# Side-chain swaps in a minibinder for ribonuclease M5

The target is ribonuclease M5 from Acholeplasmataceae.

Target sequence: MKQKIYVVEGTHDETLLKQIDPNIRTVSVGGSQIKEDVIQFLKTYEDKFQIILLLDPDYTGEQIRKRIAKHLTNPTHIFVQKHKAISKNKKKIGVEHLSLEDLKTMLLHEVQELPKVESITLDSLYKLGLSGQTDSKAKRDYLTSKLNLTYSNSKTLIQRLNWLGLSYKDLEDILYASS

Starting binder: GDAELAAAYRKKYKKIAKGHKKLGKKLQKKAKKLAKKGSPRGKKMLNYSNAMLAVTKEFQDNVADPNLNSAQLLDRHNDFMLDFNFFLKMYKAQ

Here is the predicted structure of the unmutated complex.
């Protein structure tokens, strides 16, 4: 079992993680501009450590995740629910606003990037009603909430669904399997 | 700055959305005529033109959302074009 390194956006995120485990290994990216030495370090040590991407559930966090993930072969993803990462005054979103209990729970739901199999396509989204219907946005919002995803545009949604290794049938069951 | 760029994008994207709505309605009218005769091809064409109109409406809602910055507006535009062109291709393939 590889030792874990958590990639987070800032030092407050690192502090929160260390409250759960004082020996936790973290690297902060320092904002939307990712330092080249951080990327090179992660690339160099991916064979020795499990690289875990724990980033803010917003547009900037997802862009950082995409930029880092393209340099790695097999990163592990933790996707934070937006409603749990909102500050008390509701003006800020970030991992730093999570309760320790919520963070512990999310660390248990690690998502490892699977081999690139593109089973989900634009046609898949249309056939499932996730695109091209008047209620498609509501269905996408429901699906992303159930899967702890942060994006709802088609290209990003397809990428995330394929990262999770979900089939058409899996999505159909989430959306339409009644009791 | 960003506010000026976002305003420029909204102006441009309103025109793009209006043009695509007009095209989608034209294709819908053509598809309705064929579907009225019970043509399975016409019914599929109608479904795809309805999809074109649905994604155009969603894009119009995004363009009208004052909370989107210029980068988000561009992303929504590119996503809209991808979806619309997919449905247009499927419509034409019938």

Every structure here is modeled, and every binding outcome is a prediction drawn from those models, not a measurement.

## Helix 3 beside target L122 and S154

Trial 1 makes the binder swaps N78K/L82Y and ranks better than the start. L82 touches only target L122, whereas Y82 also reaches target S154 and K155. Position 78 makes no lasting contact either way, so the larger ring is the likelier cause, though it is not tested alone. This design becomes the reference, the best so far, on which later swaps are made.

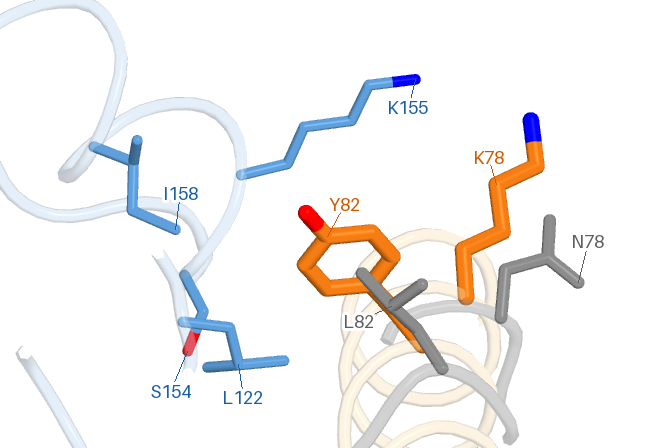
N78K/L82Y near target L122, S154 and K155, with old side chains gray, new ones orange and target residues blue. The close-ups each come from a single predicted structure, whose polar contacts are dashed; some don't hold up in repeat predictions, and the text doesn't count them.

In trial 2, D79E/Y82A ranks far worse. E79 keeps the aspartate's contacts with target Y151, N153 and S154, but A82 loses all the tyrosine's packing. The missing ring is the more evident cost.

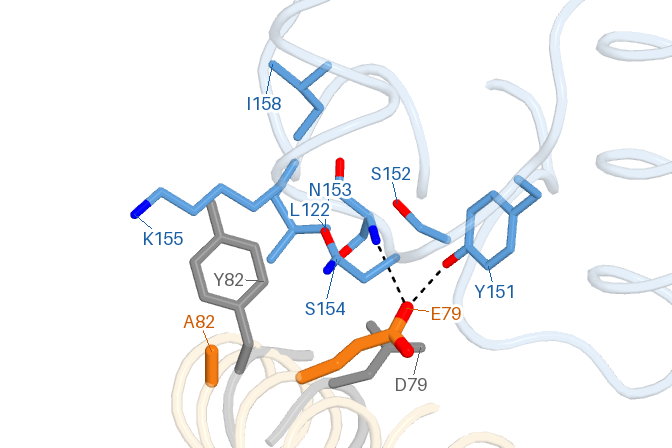
D79E/Y82A beside target L122, Y151, N153 and S154.

## Helix 2 and the target loops at G132 and N153

Trial 3, N47Y/A51L/A71G, is predicted to bind far worse, and the binder cannot be placed reliably. In the reference, A51 lies against target Y126 and G132, N47 grazes that tyrosine, and A71 has no stable partner. Leucine may crowd the alanine's site.

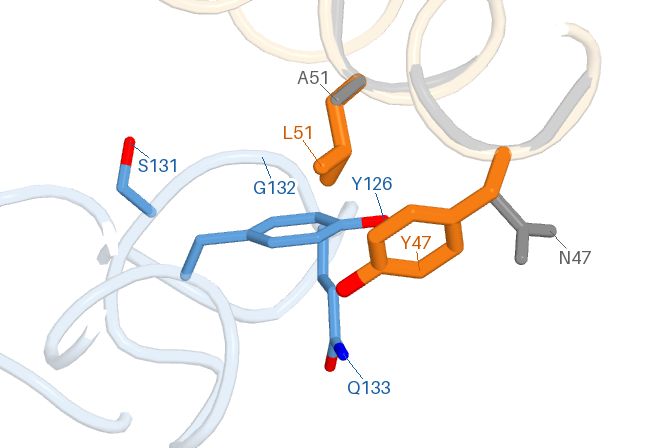
A51L and N47Y, overlaid on the reference pose near target Y126 and G132.

With A54D/E58W in trial 4, predicted binding is far weaker. No dependable pose emerges. Tryptophan cannot keep E58's salt bridge to target R140, and aspartate puts a charge where A54 meets target G132 and Q133. Either could be responsible.

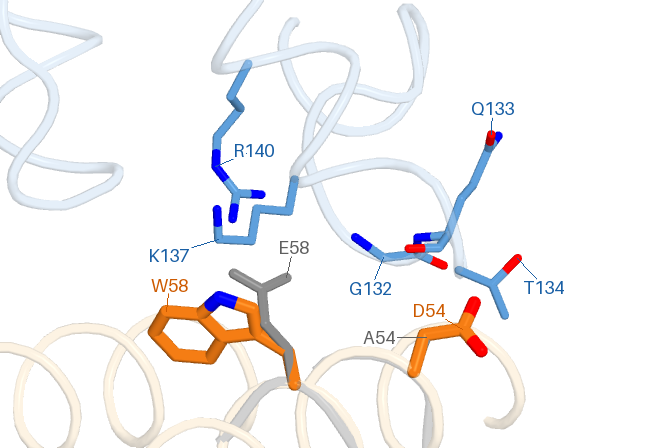
A54D/E58W, overlaid on the reference pose near target G132, Q133 and R140.

Trial 5 introduces A51N/R76Q/D79H and ranks far worse, leaving the binding mode uncertain. R76 only brushes target S152 in the reference. Likelier causes are enlarging A51 or disturbing D79's hydrogen bonds to target Y151 and the S154 backbone.

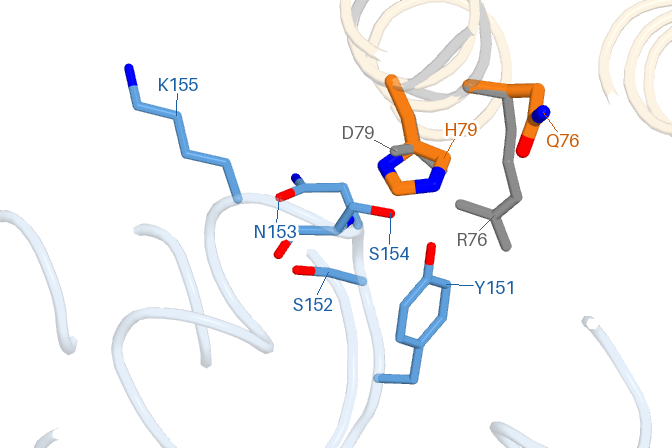
D79H and R76Q, overlaid on the reference pose near target Y151, S152 and S154.

## The polar center and its aromatic flanks

D79Q/D83M, trial 6, is predicted to impair binding greatly. Q79 still hydrogen-bonds to target S154. M83 keeps contact with target L122 but loses the aspartate's bonds to target S131 and S154, suggesting that these serines need a polar partner.

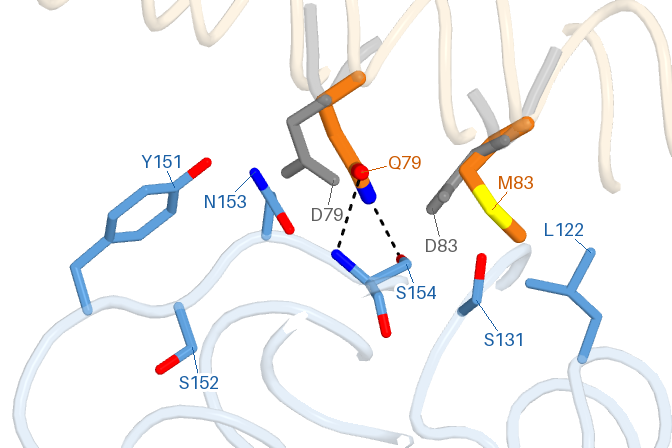
D79Q/D83M beside target L122, S131, N153 and S154.

Trial 7, D75I/Y82E/M90W, ranks far worse and yields no trustworthy pose. Of the replaced residues, only Y82 steadily touches the target in this reference. Trading its broad ring for a carboxylate is a plausible cause.

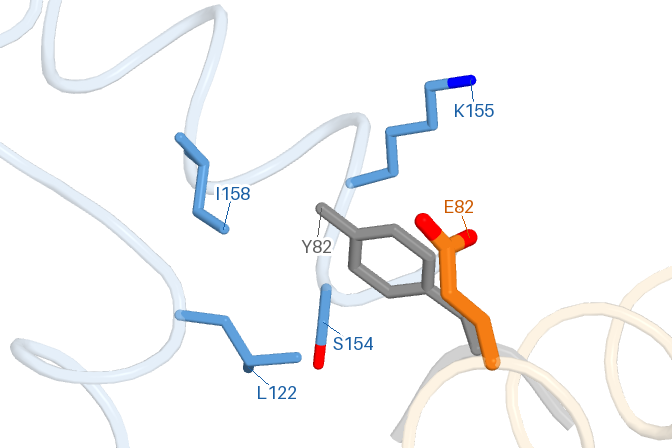
Y82E, overlaid on the reference pose near target L122, S154 and K155.

In trial 8, D83R/F86I is predicted to bind worse. D83's serine bonds and F86's packing against target L122 and D123 disappear as the binder takes a different pose. R83 now meets target K146 and N148, and I86 meets target I174, so the pair seems ill-suited to the original site.

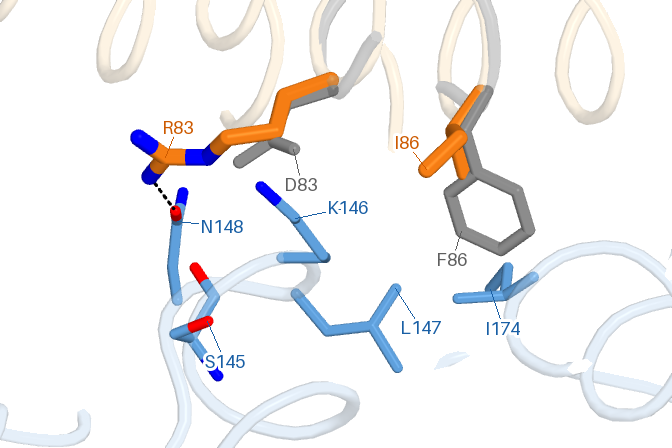
D83R/F86I near target K146, N148 and I174, with the old binder overlaid on the new pose.

Predicted binding is far weaker for A54R/E58Y/F87V in trial 9, with no convincing placement. As in trial 4, A54 grows and the acid facing target R140 is removed. Valine also offers less surface than F87, which covers target Y126, S131 and G132. These effects cannot be separated.

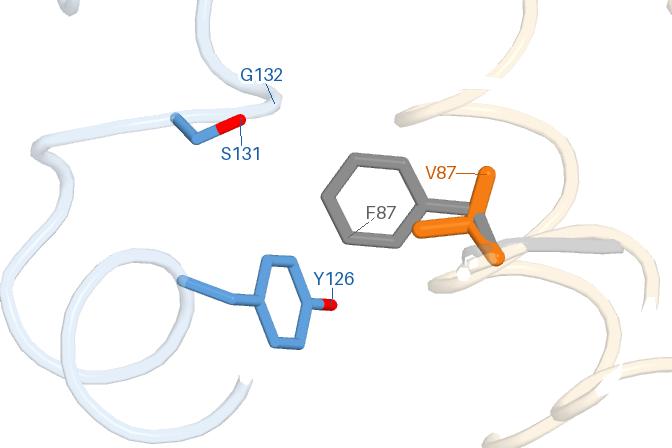
F87V, overlaid on the reference pose near target Y126, S131 and G132.

Trial 10, D79N, is predicted to improve binding and becomes the reference. Asparagine keeps the contact with target N153 and the bond to the target S154 backbone, while exchanging a hydrogen bond to target Y151 for another to S154. An amide can donate as well as accept hydrogen bonds, which may help in this setting.

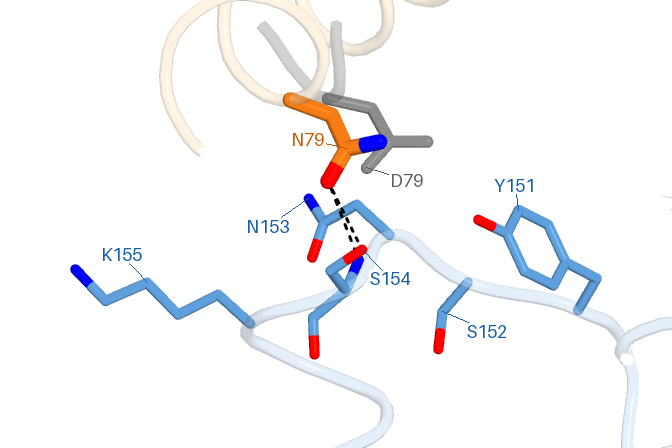
D79N beside target Y151, N153 and S154.

Y48E/D83S ranks far worse in trial 11. Y48 rests against target Y126, which E48 hardly reaches. S83 appears too short to keep the bonds to target S131 and S154, so both helices lose contacts.

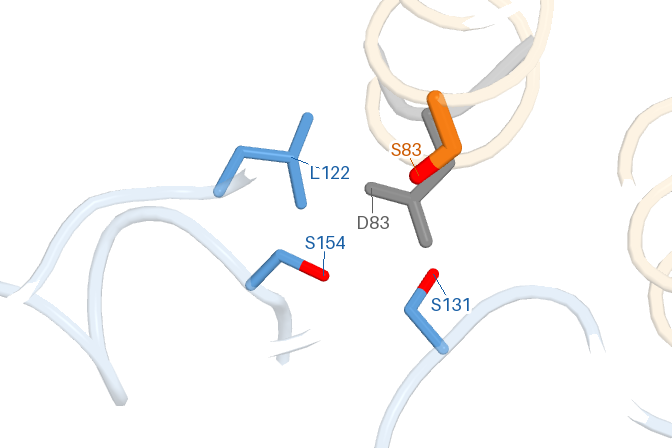
D83S beside target L122, S131 and S154.

Trial 12, D75N/F86Y, is predicted to be very harmful. N75 retains the hydrogen bond to target N153, and Y86 keeps its packing against target L122 and D123 while adding a bond to the latter. The contacts do not explain this result.

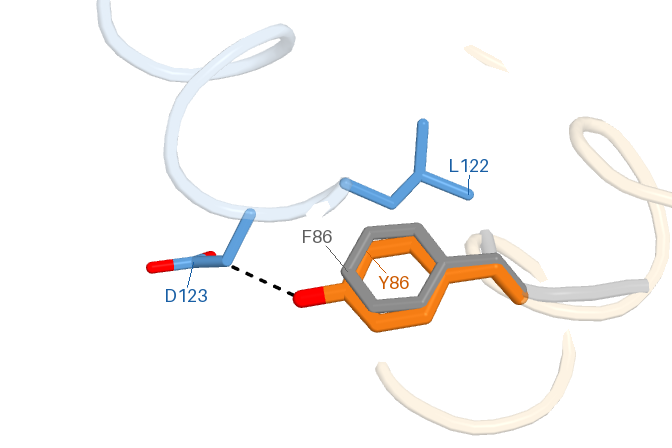
F86Y beside target L122 and D123.

In trial 13, P40K/Y82W/D83Q ranks worse. W82 adds target I158 to the tyrosine's contacts, Q83 keeps the serine bonds and touches target L122, and position 40 stays unengaged. However, N79 loses a bond to target S154, perhaps because the bulkier ring disturbs its neighbors.

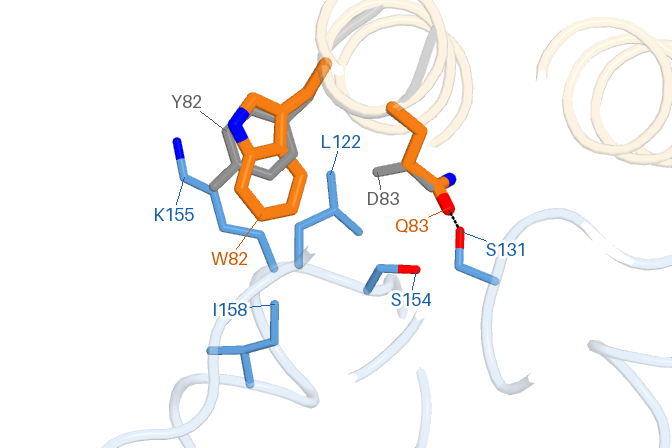
Y82W and D83Q near target S131, S154 and I158, with the old binder overlaid on the new pose.

Trial 14, N47Q/N79D/D83Q, is predicted to bind better and is carried forward as the reference. Q47 still just skims target Y126, and Q83 preserves the bonds to target S131 and S154. The restored D79 keeps the asparagine's bonds and also packs against target S154. No swap is isolated, but alongside trial 10 this suggests that the preference at 79 may depend on its neighbor at 83.

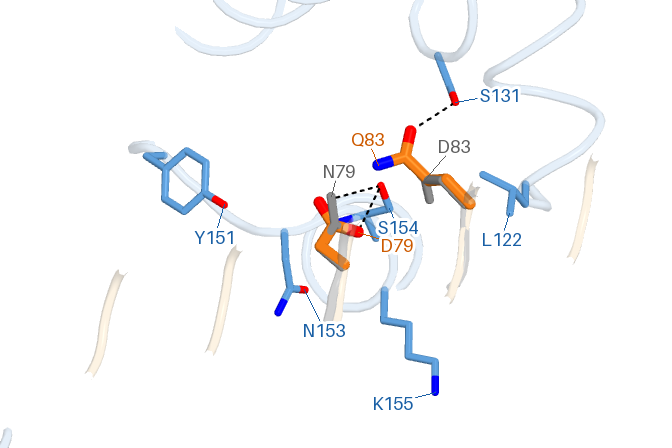
N79D and D83Q beside target S131, N153 and S154.

## Both helices around target G132 and S154

A54L, trial 15, ranks about the same and is not kept. Leucine touches target G132 and Q133 as alanine does, while Q83 loses its bond to target S154. There seems to be room at 54, with no net reward for filling it.

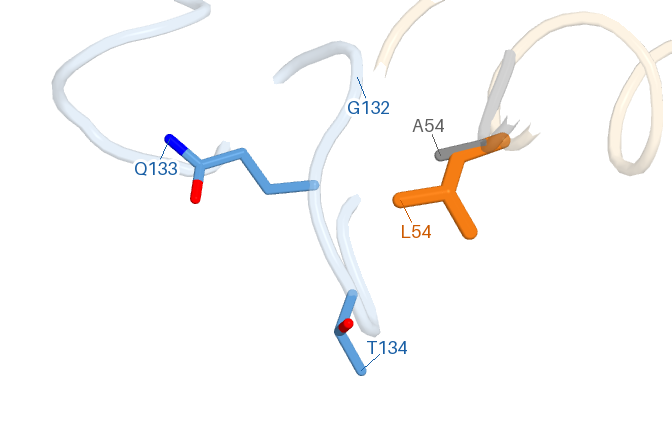
A54L beside target G132, Q133 and T134.

With D75L/Q83H/F87N in trial 16, predicted binding is far weaker and the pose is unresolved. Leucine cannot reproduce D75's hydrogen bonds to target Y151 and N153. Histidine changes the geometry offered to the target serines, and asparagine removes the ring against target Y126. Any of these may contribute.

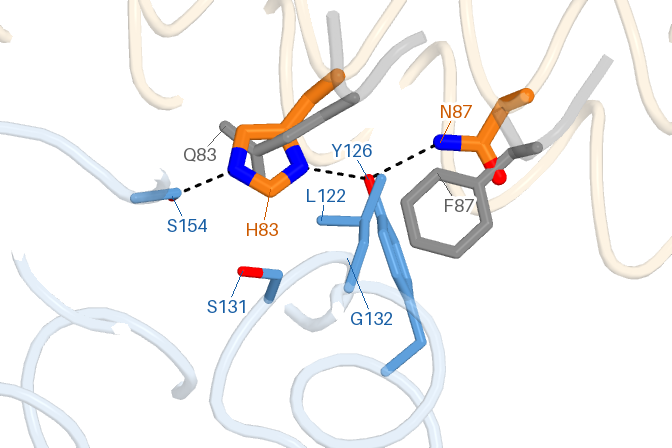
Q83H and F87N beside target Y126, S131 and S154.

Trial 17, A51V/D79H/Q83T, ranks far worse, without a credible pose. Branched valine may crowd target Y126 and G132, while histidine and threonine may disrupt the bonding around target S154. Every replacement of A51 fares badly, though always in company with other swaps.

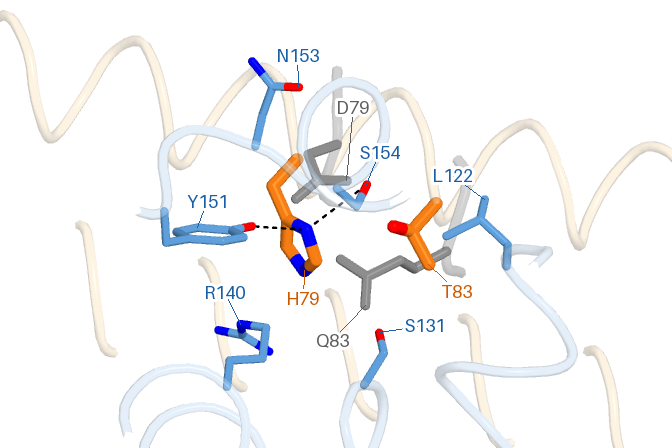
D79H and Q83T beside target S131, N153 and S154.

In trial 18, V55E/Y82D is predicted to impair binding. E55 gains packing and a backbone hydrogen bond at target G132, which valine scarcely touches. D82, however, loses the ring's contacts, and Q83 loses its serine bonds. These losses apparently outweigh the gain.

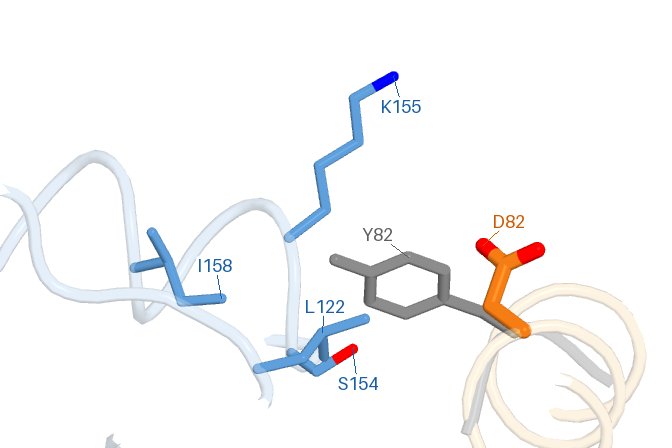
Y82D beside target L122, S154 and K155.

## The whole interface

The best design is that of trial 14, which carries N47Q/N78K/L82Y/D83Q and ranks far better than the start. Its interface is predicted with confidence.

Final binder: GDAELAAAYRKKYKKIAKGHKKLGKKLQKKAKKLAKKGSPRGKKMLQYSNAMLAVTKEFQDNVADPNLNSAQLLDRHKDFMYQFNFFLKMYKAQ

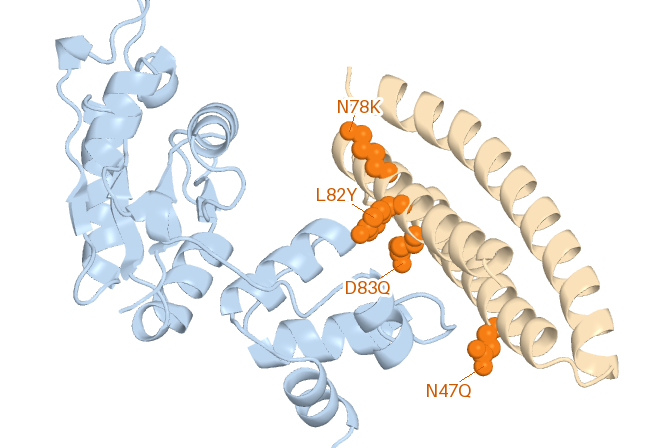
The final complex, with the target pale blue, the binder pale orange and side chains that differ from the start as orange spheres.

The predictions favor a polar center on binder helix 3: aspartate or asparagine at 79 for target S154, and aspartate or glutamine at 83 to span target S131 and S154. In the final model, binder D75 and R76 extend this network to target Y151.

Around that center they favor aromatic rings, with binder Y82 against target L122, S154 and K155, F86 against target L122 and D123, and Y48 and F87 against target Y126. On binder helix 2, the preferred designs keep a small A51, alanine or leucine at 54, and an acidic E58 facing target R140.

They disfavor small or acidic residues at 82, replacements at 83 that lose the serine bonds, added bulk at 51, and loss of the rings or the salt bridge, though these lessons rest on combined swaps. An extra contact, as with W82, Y86 or E55, is no assurance of stronger predicted binding.